Scientist: The target is archaeal ribonuclease P protein component 1: MNVNKRKIKWLKRSALKHEIIGKRIEVIDSSCPHYVGIKGIVIDETKNTLKIRCEDGHDRIVPKRSCKFRMWINDEVFVEFNGIEINYRPHERITKSRWV

The starting nanobody, numbered sequentially along its chain, is: EVQLLESGGGLVQPGGSLRLSCAASGRISSDLQIGWFRQAPGKGREFVATIKFSGGSTYYGDSVKGRFTISRDNSKNTAYLQMNSLRAEDTAVYYCAADQTPGYIRIGAEYYDYWGQGTQVTVSS

A model of the two together, with the target as the first chain:
């Protein structure tokens, strides 16, 4: 497989402008420690929260603002971001360019 | 062009520790990511750990998580791999590798453009 590494110069901002529902995600840091380590598939998003379906079958709701996330693009590539970077309603996040 | 210089390999008893260093030189950008891979005789290359120099984000392979710690010194463009609680299964040639693609963190060897010559780590009683 010939992977053109220069073509995957996608910036974190580009990944975060797309739908997050369906992505594998993990909370890697938080001001509230019991959120750390929650991981699974994002199944819902509000302005302030993500709902994560975990491997144990439980759905957990985590705040965006106080958490740092790791989100997998594929099984060998991920991005890390602070949840404050996506603290918008999903429609607003995708259609408005105020991420800078 | 990026050149990588590994050091710190050697012979150690099980349960022991070693610290590997990987110094990068040449055209170094703020997007530098250094990864460690290892290859035991007759086996394929295995991802060990990686660190993104901007921000310090790290990721570890399952076989070393909790025992190995990767760190960096941005002023020297150098990554360090502290290997604790070493086991016979950790015996391998350890390679550092570099990638400078912005944005993403990568664990696949195919994403790394530049490679060191390798340093032997042998864990034997």
């Amino acid at each position: 497989m010939n992977v053109n590494k220069r073509k995957i110069k996608w910036l974190k901002r580009s990944a975060l402008k797309h739908e997050i529902i369906g992505k594998r995600i993990e909370v890697i840091d938080s001001s509230c420690p019991h959120y750390v380590g929650i991981k699974g598939i994002v199944i819902d998003e509000t302005k302030n929260t993500l709902k994560i379906r975990c491997e144990d079958g439980h759905d957990r709701i985590v705040p965006k603002r106080s958490c740092k996330f790791r989100m997998w693009i594929n099984d060998e590539v991920f991005v890390e971001f602070n949840g404050i970077e996506i603290n918008y309603r999903p429609h607003e996040r995708i259609t408005k360019s105020r991420w800078v | 062009e990026v050149q990588l210089l590994e050091s710190g390999g050697g012979l150690v008893q099980p349960g022991g520790s070693l610290r590997l260093s990987c110094a990068a030189s040449g055209r170094i950008s703020s997007d530098l990511q250094i990864g460690w891979f290892r290859q035991a005789p007759g086996k394929g290359r295995e991802f060990v750990a990686t660190i993104k120099f901007s921000g310090g984000s790290t990721y570890y392979g399952d076989s070393v998580k909790g025992r190995f710690t990767i760190s960096r010194d941005n002023s020297k463009n150098t990554a360090y791999l502290q290997m604790n609680s070493l086991r016979a299964e950790d015996t391998a040639v350890y390679y550092c590798a570099a990638d400078q693609t912005p944005g993403y963190i990568r664990i696949g060897a195919e994403y790394y453009d530049y490679w060191g010559q390798g340093t032997q780590v042998t864990v034997s009683s």

Colleague: The structures and binding outcomes here are all computed estimates, and none has been measured.

Scientist: Y104, in the binder's CDR3, rests against the target's V77 and V79. True or false: the Y104W mutant binds less tightly than the starting design.

Colleague: False; predicted binding is roughly equal. Tryptophan keeps both valines and reaches the target's I8, L11, K12, A15 and I73, so more contact need not mean a better design. The starting design remains our baseline.

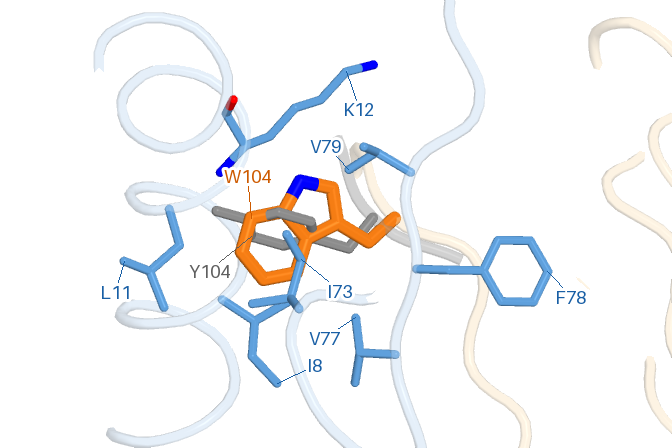
Y104W near the target's I8, L11, V77 and V79, with the old side chain gray, the new one orange and target residues blue. Each close-up shows one of several predicted models, with close polar atoms joined by dashes; the text counts only contacts that most of the models share.

Scientist: R106, also in CDR3, lies against the target's V77. Is R106P bad news for binding?

Colleague: No, the prediction is good news, and this becomes the baseline. Proline only grazes the target's E76 and V77, but the binder's G108 gains a backbone-to-backbone hydrogen bond with E76. Proline restricts the backbone, which may hold the loop in a shape suited to that pairing.

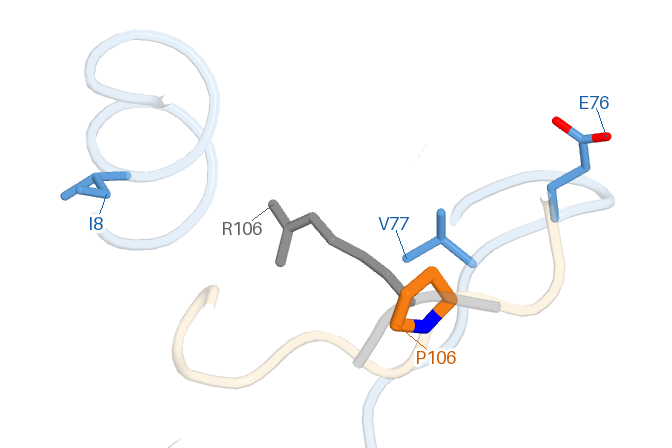
R106P beside the target's E76 and V77.

Scientist: Neither Q33 in CDR1 nor D99 in CDR3 touches the target steadily. True or false: Q33G with D99Y strengthens binding.

Colleague: True, predicted binding improves, and both carry forward. The new residues make no steady target contact either, so contacts don't explain the gain, and neither mutation can be credited alone.

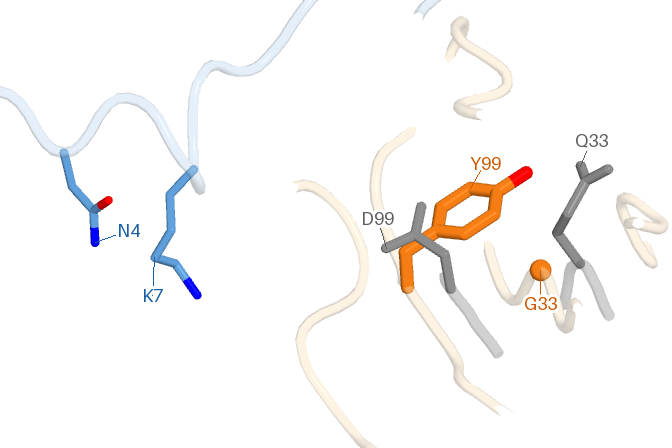
Q33G and D99Y, shown with the target's N4 and K7.

Scientist: CDR3's E110 sits near another negative charge, the target's E76. I'm deciding whether to order E110S. Does it bind better or worse than the baseline?

Colleague: Neither, it's predicted to be about the same, so E110 stays. Serine removes the like-charge pairing and makes a hydrogen bond involving backbone with the target's K5, which also forms a salt bridge with the binder's D113. Perhaps the repulsion costs little to begin with.

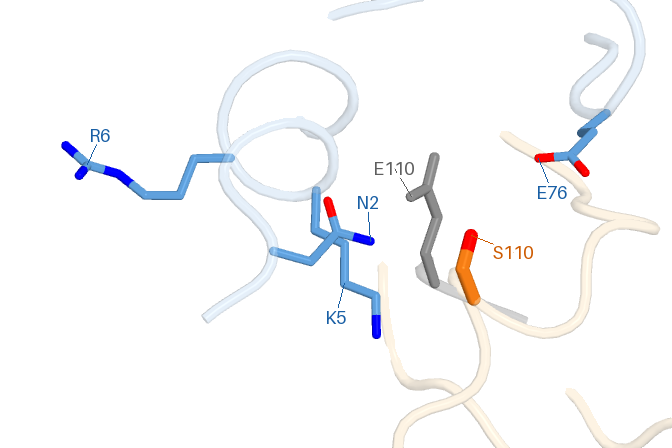
E110S near the target's K5, R6 and E76.

Scientist: Y59 in CDR2 lies against the target's R70, W72 and F78. Assess whether Y59K damages binding.

Colleague: It does; predicted binding suffers, and we keep tyrosine. Lysine still touches W72 and F78 but brings a positive charge close to R70. A flat ring probably suits this aromatic patch and the arginine better.

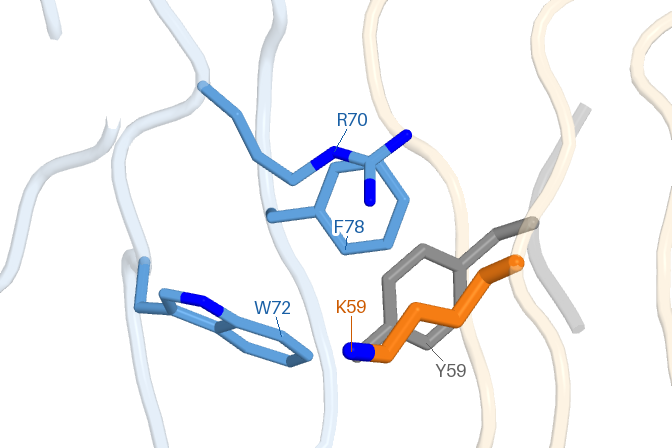
Y59K with the target's R70, W72 and F78.

Scientist: Take that same tyrosine, with the same neighbors. True or false: the Y59G mutant binds less tightly than the baseline.

Colleague: True in the predictions, so Y59 stays. Glycine just brushes the target's R70, and the binder shifts its pose. Since this mutation adds no charge, losing the ring seems harmful in itself.

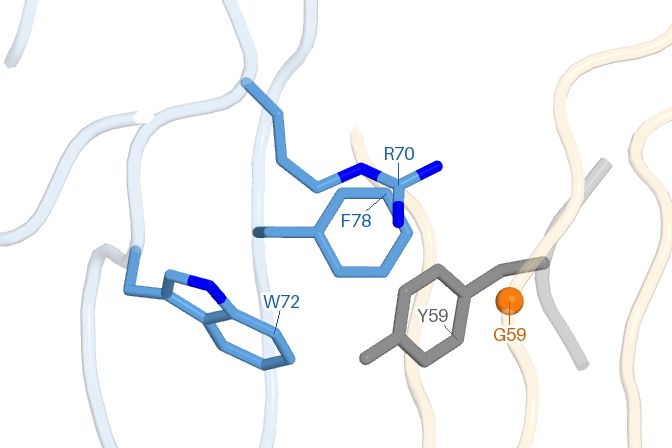
Y59G with the target's R70, W72 and F78.

Scientist: CDR3's Y111 hydrogen-bonds to the target's N74 and leans on E76 and V77. Is Y111M bad news?

Colleague: Yes, it's expected to weaken binding, and we drop it. Methionine touches the target's I8 and V77 but loses the N74 bond and the E76 contact. Greasy contact alone apparently can't replace them.

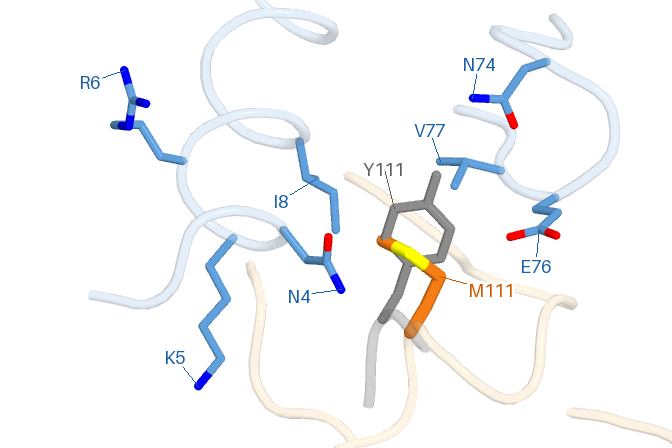
Y111M among the target's I8, N74, E76 and V77.

Scientist: Histidine would offer a polar ring at that same spot. True or false: Y111H strengthens binding.

Colleague: False; modelled binding gets weaker, and the baseline stands. Histidine keeps the target's V77 and hydrogen-bonds to E76 instead of N74, while the pose shifts. It may be too short to reach tyrosine's partner.

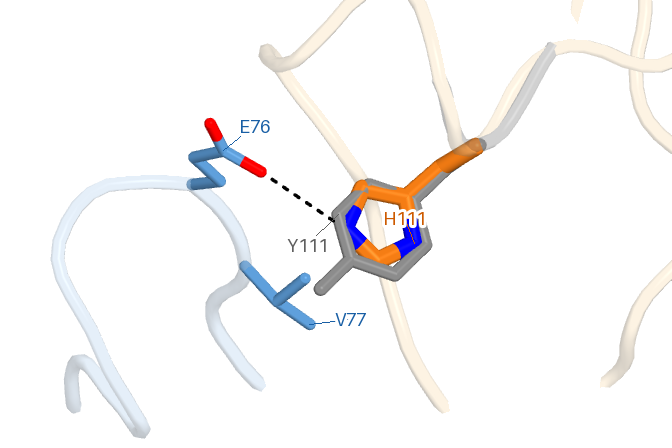
Y111H by the target's E76 and V77, with the old binder laid onto the new pose.

Scientist: CDR3's I105 rests on the target's F78, and their backbones share a hydrogen bond. Should I expect better or worse binding if I order I105V?

Colleague: Neither, the prediction is about the same, so isoleucine stays. Valine preserves both interactions. The backbone bond doesn't need isoleucine's extra carbon, and valine's similar branched shape probably suffices against F78.

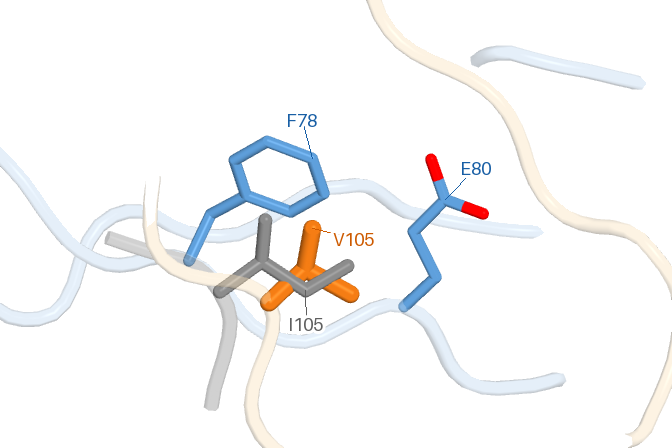
I105V beside the target's F78 and E80.

Scientist: In the current baseline, the binder's Y104 touches the target's W10 and V77. Assess whether Y104F damages binding.

Colleague: It doesn't; predicted binding is stable, and we stay with tyrosine. Phenylalanine keeps both contacts and adds the target's I8, L11 and V79. Together with the tryptophan mutant, this suggests the ring matters more here than the hydroxyl.

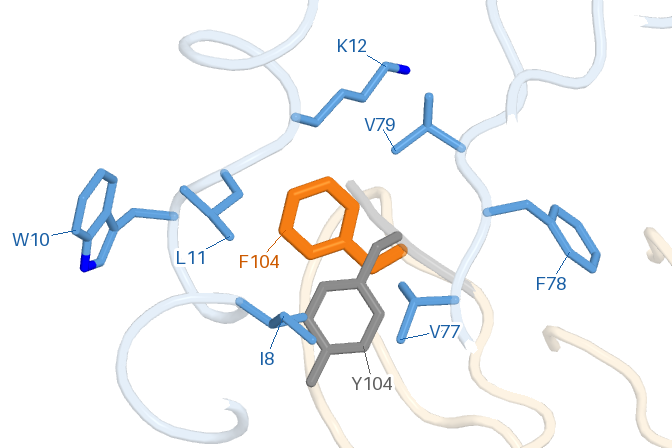
Y104F among the target's I8, W10, L11, V77 and V79.

Scientist: CDR2's S57 hydrogen-bonds to the target's E80, and CDR3's G103 skims W10, K12 and V79. True or false: the mutant with S57H and G103Y binds less tightly than the baseline.

Colleague: True, it's computed to bind less tightly, and neither is kept. Histidine retains the E80 bond, while tyrosine only brushes K12 and V79 despite its size. The contacts don't explain the drop, and either mutation could be responsible.

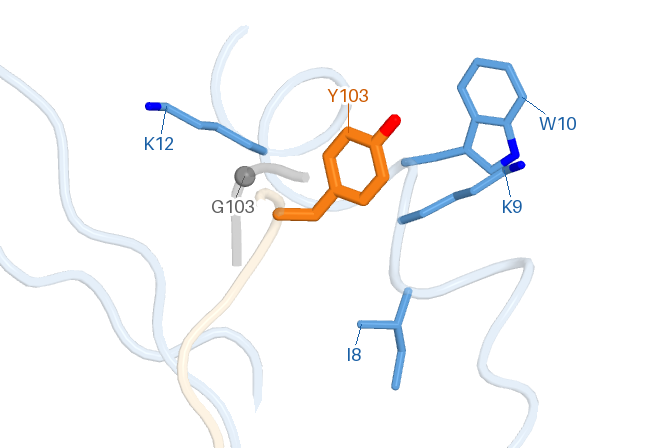
G103Y near the target's W10 and K12.

Scientist: Back to the binder's Y104, against the target's W10 and V77. Is Y104R bad news?

Colleague: Yes, predicted binding is far worse, so tyrosine stays. No reliable binding arrangement emerges, which leaves no new contacts to read. A charged side chain is probably a poor fit for the hydrophobic surface that accepts all three aromatic residues.

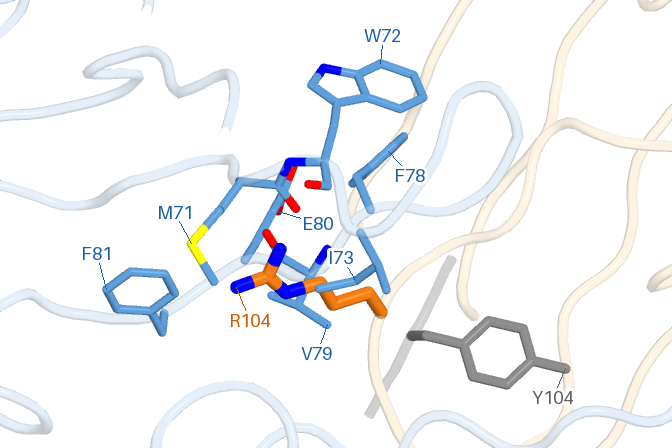
Y104R laid onto the earlier design's pose, near the target's I73, F78 and V79.

Scientist: The binder's G103 makes only glancing contact with the target's W10, K12 and V79. True or false: G103F strengthens binding.

Colleague: True, predicted binding improves, giving a new baseline. Phenylalanine settles against the target's K12, L16, V79 and F81, probably covering hydrophobic surface that glycine leaves open. The neighboring Y104 also gains contact with I8 and A15, including a hydrogen bond to A15's backbone. Tyrosine at 103 doesn't settle in this way, but that mutant also carries S57H, so we can't blame its hydroxyl.

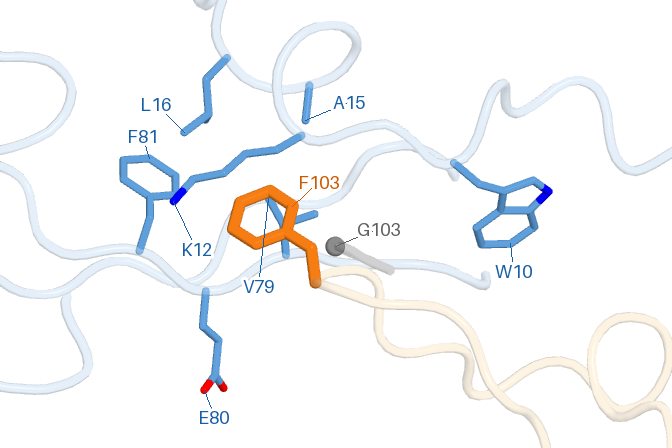
G103F among the target's K12, L16, V79 and F81.

Scientist: The binder's E110 is still near the target's E76. Y111 now touches I8, W10, E76 and V77 and hydrogen-bonds to N74. If I order E110T with Y111I, is binding better or worse?

Colleague: Worse; predicted binding drops, and we keep neither. Threonine hardly reaches the target's K5 and E76, and isoleucine retains only E76. The earlier results at both positions make the lost tyrosine the likelier cause, though this pair doesn't isolate it.

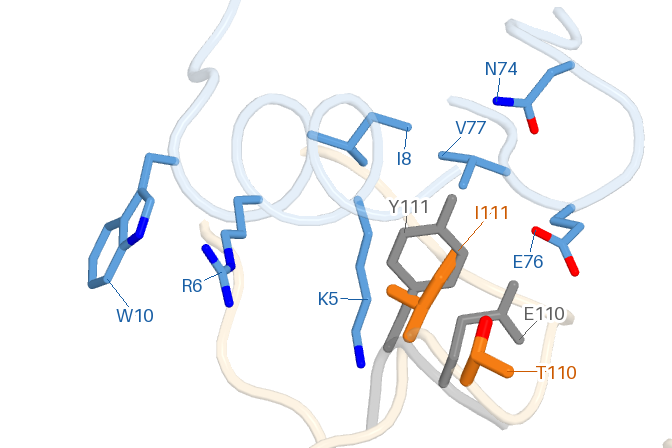
E110T and Y111I near the target's K5, N74, E76 and V77.

Scientist: The binder's F103 sits against the target's K12, L16, V79 and F81. Assess whether F103Q damages binding.

Colleague: It does; modelled binding suffers, so phenylalanine stays. Glutamine leaves that patch to touch the target's V100 and hydrogen-bond to its backbone. The binder's T101 and Y104 lose contact with W10, and Y104 loses its bond to A15. A polar amide seems a poor substitute for the hydrophobic ring.

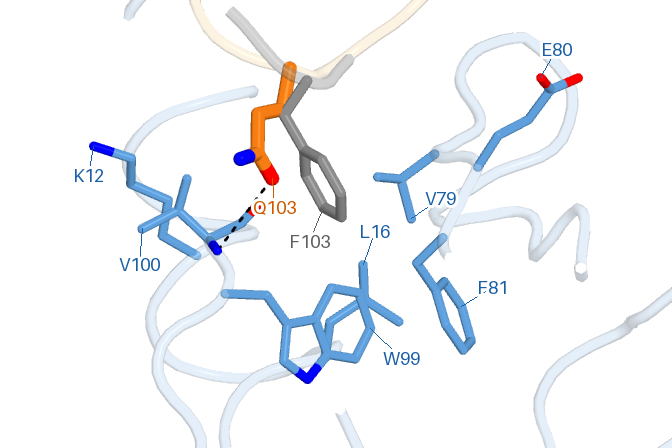
F103Q with the target's L16, V79, F81 and V100.

Scientist: CDR3's G108 shares a backbone hydrogen bond with the target's E76. True or false: the G108K mutant binds less tightly than the baseline.

Colleague: True, and the predicted loss is large, so glycine stays. Lysine touches E76, but the backbone bond disappears, and the binder's F103 loses the target's L16 and V79. Opposite charges look attractive on paper, yet the loop may need a backbone shape that glycine adopts more easily.

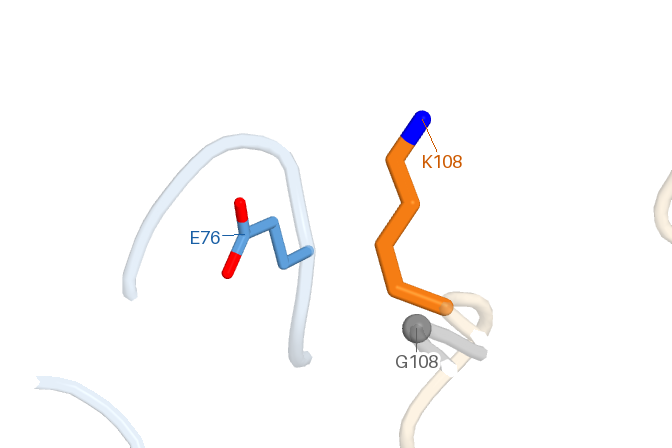
G108K beside the target's E76.

Scientist: The binder's Y111 has its bond to the target's N74 and its contacts with I8, W10, E76 and V77. Is Y111F bad news?

Colleague: Yes, predicted binding weakens, and tyrosine stays. Phenylalanine keeps I8, E76 and V77 and adds N4, but loses W10 and the N74 bond. Only the hydroxyl is removed, so it probably matters here, consistent with every replacement at 111 losing that bond.

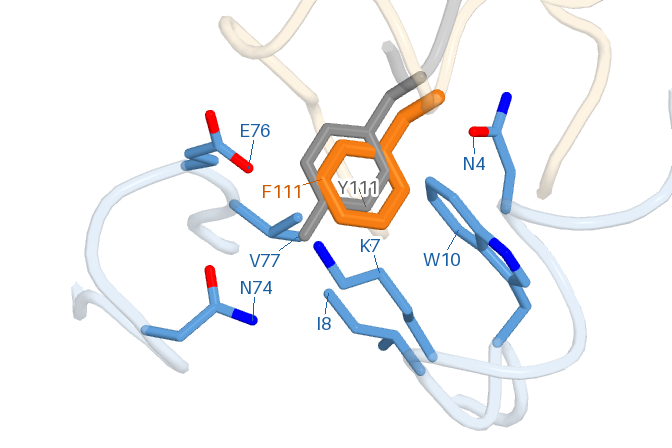
Y111F among the target's I8, W10, N74, E76 and V77.

Scientist: Which design is best overall?

Colleague: The one carrying Q33G, D99Y, G103F and R106P. It has a confidently modelled interface and is predicted to bind far better than the start.

Its sequence is: EVQLLESGGGLVQPGGSLRLSCAASGRISSDLGIGWFRQAPGKGREFVATIKFSGGSTYYGDSVKGRFTISRDNSKNTAYLQMNSLRAEDTAVYYCAAYQTPFYIPIGAEYYDYWGQGTQVTVSS

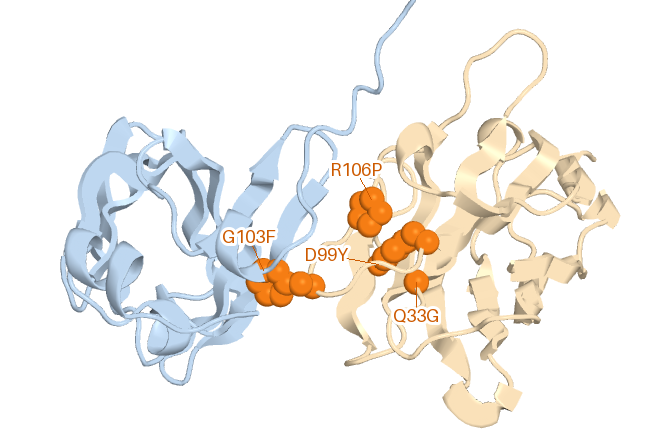
The final complex, with the target pale blue, the binder pale orange and side chains that differ from the start as orange spheres.

Scientist: So what does this target want from a binder?

Colleague: The predictions favor a CDR3 that pairs its backbone with the target, through I105 to F78 and through I107 and G108 to E76. Proline at 106 and glycine at 108 appear to support that shape, and 105 accepts isoleucine or valine.

They also favor rings around that pairing: phenylalanine at 103 for the target's L16, V79 and F81, an aromatic at 104 for the hydrophobic surface around V77, and tyrosine at 59 for R70, W72 and F78. Position 111 prefers tyrosine specifically, probably to reach N74. Glycine at 33 and tyrosine at 99 help as a pair, for reasons the contacts don't show.

The changes they disfavor are a positive charge at 59, 104 or 108, glycine at 59, glutamine at 103, and loss of the tyrosine hydroxyl at 111. Removing the negative charge at 110 or enlarging the ring at 104 brings no predicted gain.